# Reading an Interface on 5-Formyltetrahydrofolate Cyclo-ligase

The target is 5-formyltetrahydrofolate cyclo-ligase from Verrucomicrobiaceae.

Target sequence: MLRANRPGIEAQISQSGEIRSHLRDWLASHPARVIAAFSSIPGEAMLLPLIADFPDRQWVLPRIEGEALIFHFVTAEELPGIASGSFGIGEPAANSPVCPTEQINLFLCPGMAFTKCGKRLGRGKGFYDRALSAADSESERVGVCFREQVIPELPIEVHDLPMHFLATPDGVTPTNQAALPP

Starting binder, the first template: NEELERIKEYRQIFYDYYKNGKDLSEFEKYLIEELDEIKGKPSEEFKDYLAYFYLLFEKYFSDEFKEYLLDFLK

Every structure and every binding outcome below is computed; none has been measured in the laboratory.

## Helix 3 across the target's Ile13 and Met46

Trial 1 makes the edit K59F. Lys59 sits on the binder's helix 3, where it only grazes the target's Ala52. With K59F, the association of this binder with the target is predicted to deteriorate, so the template stays as it was. The model settles on no reliable placement for Phe59, leaving no new contacts to compare. A likely reason is that Phe gives up the positive charge of Lys and puts a greasy ring where little of the target is there to cover it.

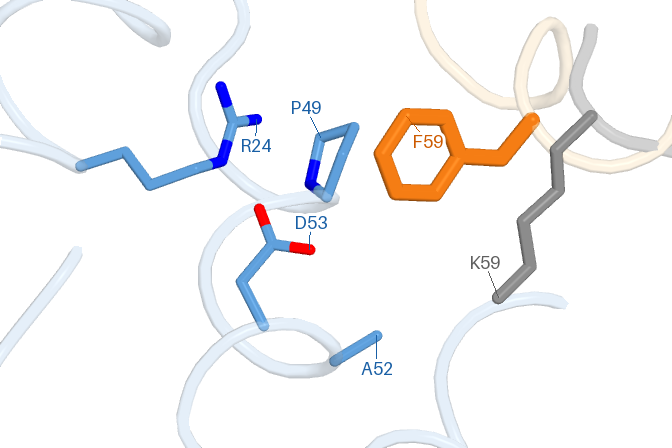
Close-up of K59F near target residues Pro49 and Ala52, with the old side chain in gray, the new one in orange and the target in blue. Here and below, any dashes link polar atoms that lie close in one sampled model; the discussion ignores those that don't recur across predictions.

Trial 2 makes the edit Y52W, also on helix 3. Tyr52 hydrogen-bonds to the backbone of the target's Ser40 and packs against Ser40 and Met46. The predicted affinity flag for Y52W reads flat, and the template is kept. Trp52 retains the hydrogen bond and both packing contacts, and it adds Ile41, Pro42 and Ile89. Meanwhile the binder's Asp48 loses its packing on Pro42. The larger ring's gains may be offset by that loss.

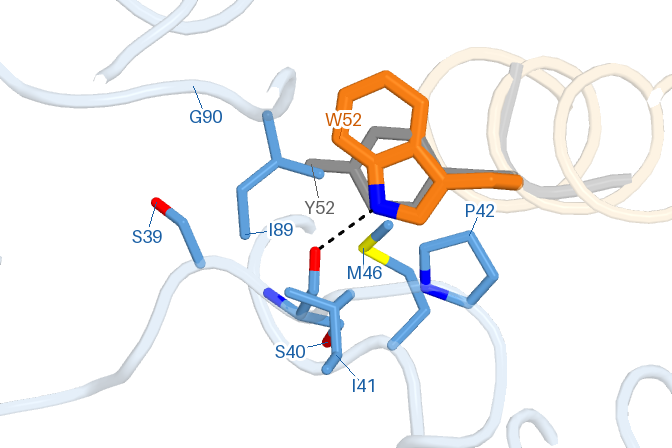
Close-up of Y52W beside target residues Ser40, Ile41, Pro42, Met46 and Ile89.

Trial 3 makes the edit L55D. Leu55, in the middle of helix 3, packs on the target's Ile13 and Met46. Now, when it comes to L55D, binding to the target is expected to get worse, and the template does not change. Asp55 has no trustworthy modelled position. The probable problem is polarity: a charged carboxylate is a poor partner for two hydrophobic side chains.

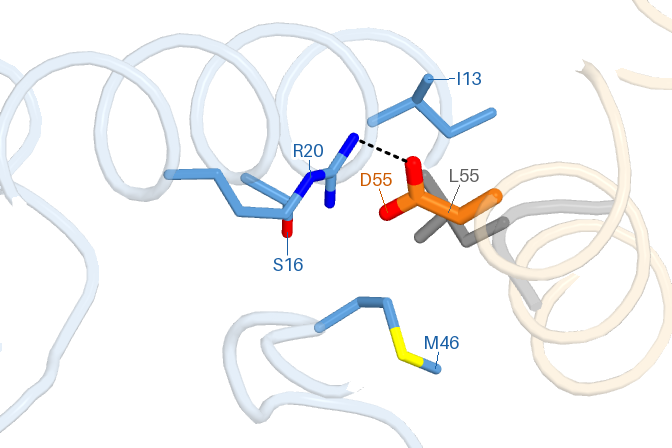
Close-up of L55D facing target residues Ile13, Ser16 and Met46.

## Helix 1 beside Pro80 and Ser84

Trial 4 makes the edit Y18E on helix 1, where Tyr18 packs on the target's Pro80. Here Y18E is predicted to lower binding, and the template remains in place. No dependable pose emerges for Glu18. Tyr offers an aromatic face that suits proline, whereas Glu brings a negative charge and no ring, which probably explains the drop.

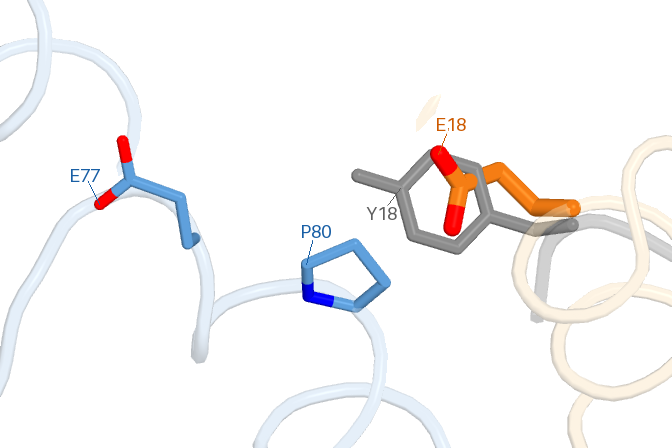
Close-up of Y18E by target residues Glu77 and Pro80.

Trial 5 makes the edit R11K. Arg11, on helix 1, makes only slight contact with the target's Phe87 and Gly88. Carrying R11K, this binder is predicted to bind far more strongly than the running best, and it becomes the new template. Lys11 packs on the target's Ser84 instead. Elsewhere, the binder's Leu4 now meets Phe87, and its Tyr52 meets Glu44. The edit preserves the positive charge in a slimmer side chain, which may allow a closer fit, but these few contacts do not fully account for so large a gain.

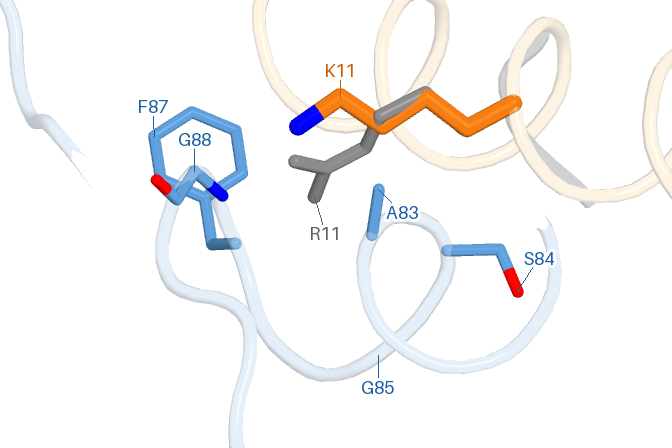
Close-up of R11K near target residues Ser84, Phe87 and Gly88.

Trial 6 makes the edit F14V in the template that now carries Lys11. Phe14 lies on helix 1 and just brushes the target's Pro80. Following F14V, binding to the target is predicted to be greatly reduced, and the template is retained. Val14 cannot be placed with confidence. Val is smaller and lacks the ring, yet Phe14 touched the target so little that its contacts do not explain the size of the fall. It may matter more to the binder's own packing.

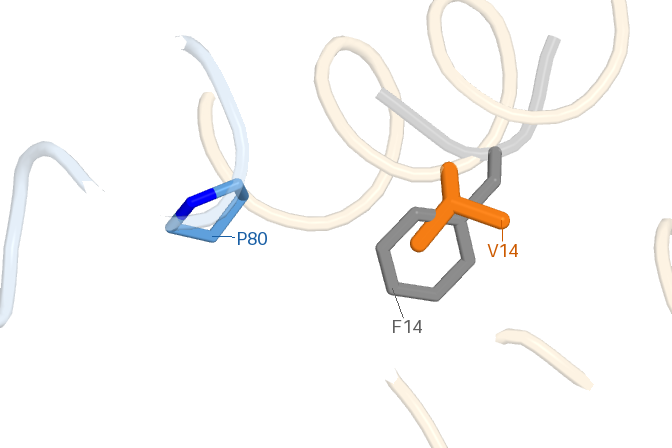
Close-up of F14V next to target residue Pro80.

## Helix 3 at Arg6 and Gln12

Trial 7 makes the edit D48E. On helix 3, Asp48 forms a salt bridge with the target's Arg6 and packs on Pro42. With D48E, the association of this binder with the target seems, by prediction, to improve by a wide margin, and the edit joins Lys11 in the template. Glu48 keeps the salt bridge and the Pro42 contact, then adds packing on Ile9 and a hydrogen bond to Gln12. The binder's Tyr52 also comes to rest on Gln12. Glu has the same charge as Asp on a longer chain, and that extra reach is the likely advantage.

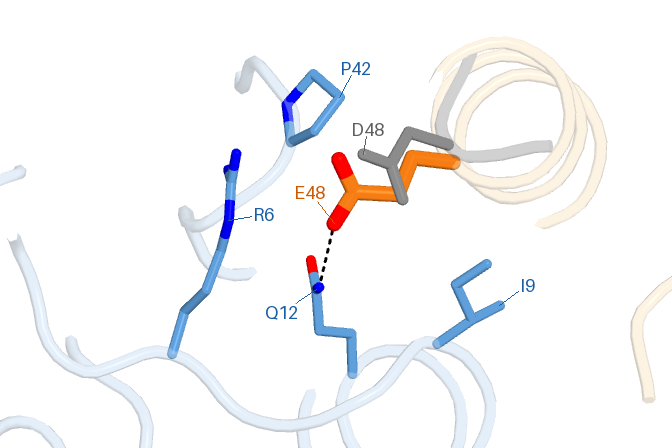
Close-up of D48E among target residues Arg6, Ile9, Gln12 and Pro42.

## Leu55 and its neighbors

Trial 8 makes the edit L55F. In the current template, Leu55 packs on the target's Ile13, Ser16 and Met46. The predicted affinity flag for L55F points down, and steeply; the template stands. Phe55 still meets Ile13 and Met46 but no longer Ser16, while the neighboring Leu56 picks up Pro49. The bulkier, flat ring probably fits this site less well than Leu does.

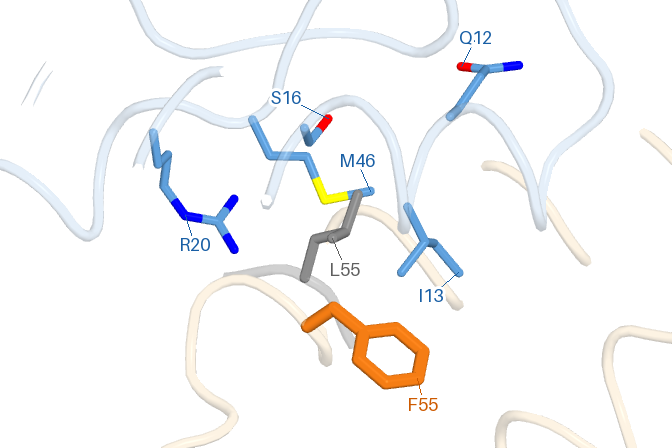
Close-up of L55F over target residues Ile13, Ser16 and Met46.

Trial 9 returns to helix 1 with the edit Y15M. Tyr15 packs on the target's Pro80, Gly81 and Ser84. Now, when it comes to Y15M, binding to the target is predicted to get much worse, leaving the template unchanged. Met15 holds on to Pro80 and Gly81 but not Ser84. At a distance, Tyr52 leaves Gln12 and the binder's Phe57 leaves Ala83. Met is hydrophobic but not aromatic, so the loss of the ring beside proline is a plausible cause.

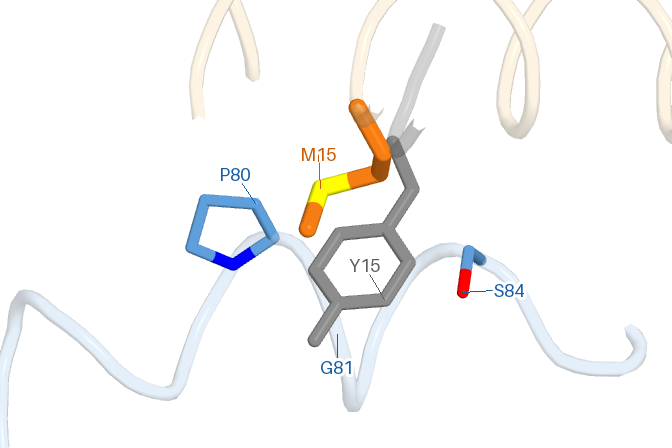
Close-up of Y15M at target residues Pro80, Gly81 and Ser84.

Trial 10 makes the edit E44W at the helix 3 position where Glu44 lightly touches the target's Ile9. Here E44W is predicted to keep binding steady, and the template is not replaced. Trp44 packs properly on Ile9, but the binder's Lys47 gives up its own packing on that residue. One contact seems to be exchanged for another, which would fit the level result.

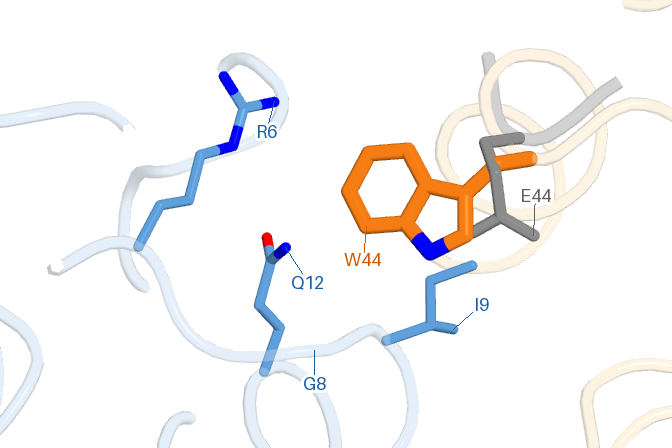
Close-up of E44W around target residues Arg6, Ile9 and Gln12.

Trial 11 makes the edit E48H. Glu48 holds the salt bridge with the target's Arg6, the hydrogen bond to Gln12, and packing on Ile9 and Pro42. With E48H, this binder is predicted to bind far more weakly than the running best, so Glu48 stays in the template. His48 hydrogen-bonds to both the side chain and the backbone of Ser40, and packs on Ser40, Ile41, Pro42 and Met46; Tyr52 loses Gln12. The new contacts are numerous, but His lacks the negative charge that pairs with Arg6, and that is probably the costlier change.

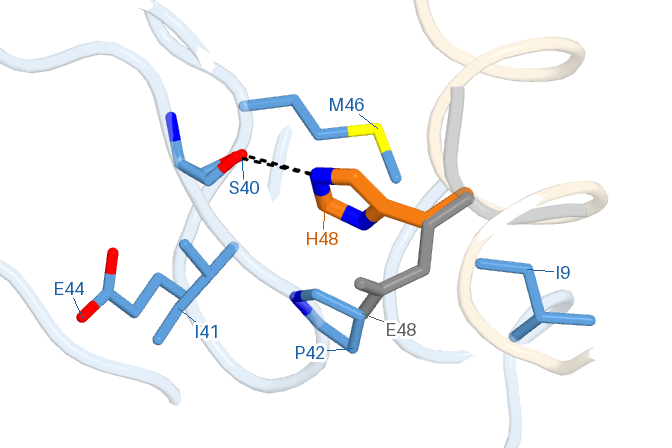
Close-up of E48H, the old binder laid onto the new pose, with target residues Ile9, Ser40, Pro42 and Met46.

Trial 12 makes the edit K59R, at the helix 3 position where Lys59 grazes the target's Ala52. Following K59R, binding to the target is predicted to be essentially unaltered, and the template is kept. Arg59 touches Ala52 and Pro49, both lightly, while Tyr15 loses its packing on Ser84. Keeping the positive charge at this sparsely contacted position probably makes the swap tolerable.

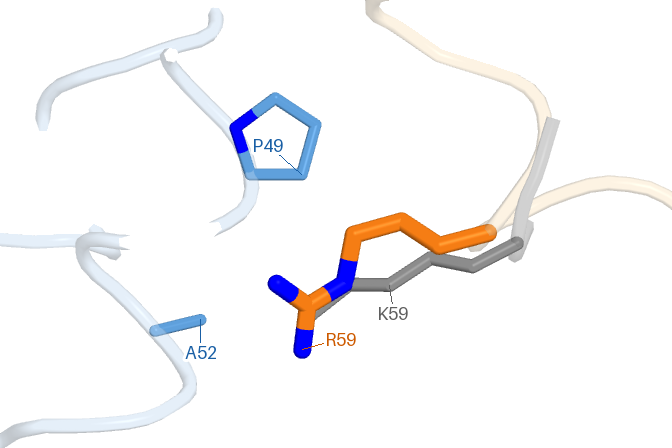
Close-up of K59R by target residues Pro49 and Ala52.

Trial 13 makes the edit L55A, where Leu55 packs on the target's Ile13, Ser16 and Met46. With L55A, the association of this binder with the target seems, in the model, to deteriorate severely, and the template keeps its Leu. Ala55 reaches only Met46, and the adjacent Leu56 loses Met46. The small side chain likely leaves too little hydrophobic surface here.

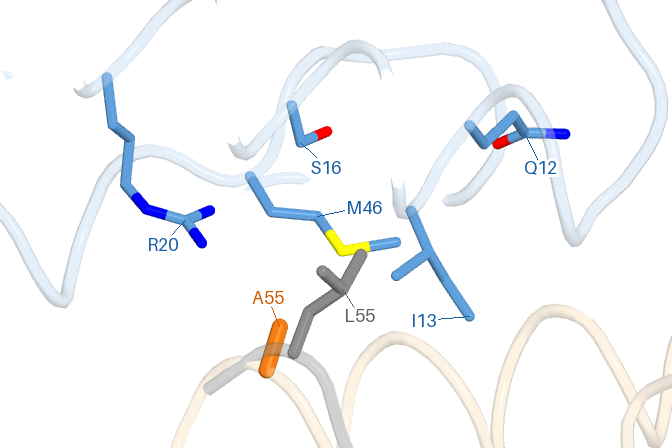
Close-up of L55A near target residues Ile13, Ser16 and Met46.

Trial 14 makes the edit L55V, replacing the same set of Leu55 contacts. The predicted affinity flag for L55V is down, and the template holds. Val55 keeps Ile13 and Met46 but not Ser16. The binder's Leu73 gains Ile9 and its Lys74 gains Glu10, whereas Tyr52 loses its hydrogen bond to Gln12 and its packing on Gln12 and Glu44. Val is hydrophobic but shorter than Leu, so it probably fills the site less completely.

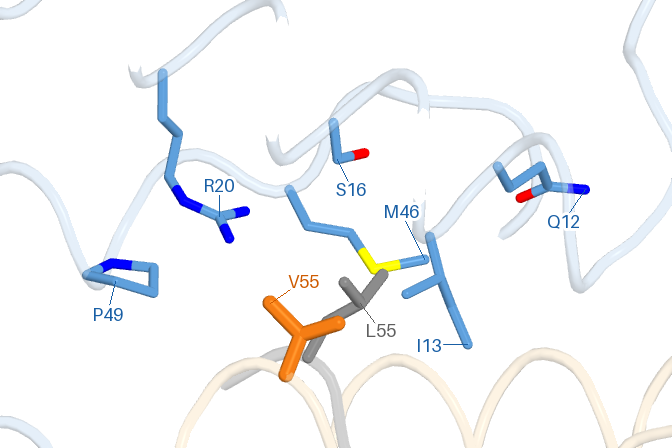
Close-up of L55V with target residues Ile13, Ser16 and Met46.

Trial 15 makes the edit E48L, removing the side chain that pairs with the target's Arg6 and Gln12. Now, when it comes to E48L, binding to the target is expected to get worse, and the template is unchanged. Leu48 still packs on Ile9 and Pro42, but the salt bridge and hydrogen bond are gone. Tyr15 also leaves Ser84, and Tyr52 leaves Gln12 and the packing on Ser40. Leu can supply the greasy contacts but not the charge, which is the likely shortfall.

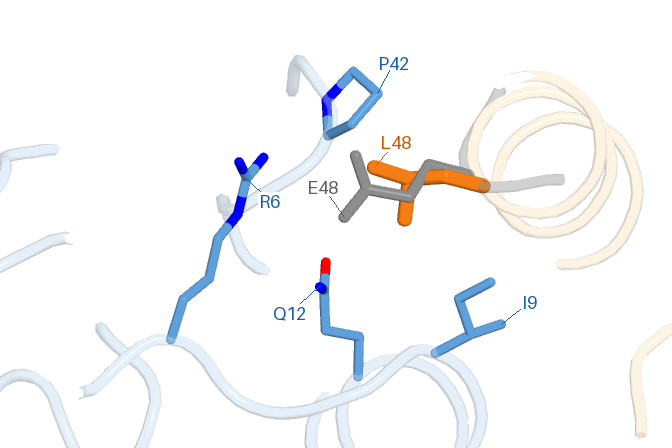
Close-up of E48L facing target residues Arg6, Ile9, Gln12 and Pro42.

## The whole interface

The overall best design carries R11K and D48E, and is predicted to bind far more strongly than the starting binder: NEELERIKEYKQIFYDYYKNGKDLSEFEKYLIEELDEIKGKPSEEFKEYLAYFYLLFEKYFSDEFKEYLLDFLK

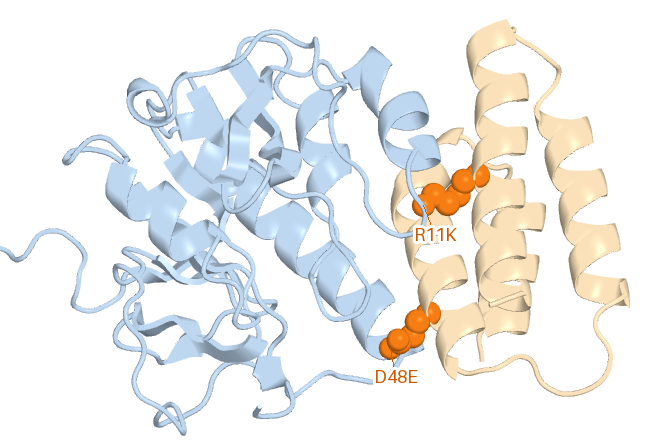
The whole final complex, with the target in pale blue, the binder in pale orange, and the side chains of R11K and D48E as orange spheres.

## What this target wants from a binder

The predictions favor an acid at position 48, facing the target's Arg6, and Glu over Asp, because it also reaches Gln12 and Ile9. Leu and His fare worse there, even with packing or new hydrogen bonds.

Position 55 calls for Leu against Ile13, Ser16 and Met46. Charge, a bulky ring and smaller hydrophobic side chains are all disfavored.

Around Pro80, keep the aromatic residues: Tyr15 and Tyr18 pack on it, and Phe14 matters for reasons the contacts leave unclear. At position 11, Lys is preferred to Arg, though the reason is only partly visible.

Position 52 accepts Tyr or Trp, and position 44 accepts Glu or Trp. Position 59 tolerates Lys or Arg, but not Phe. In the final model, Glu58 also forms a salt bridge with Arg20, and Leu56 and Phe57 add hydrophobic packing; no edit tests these three, so their importance remains an inference.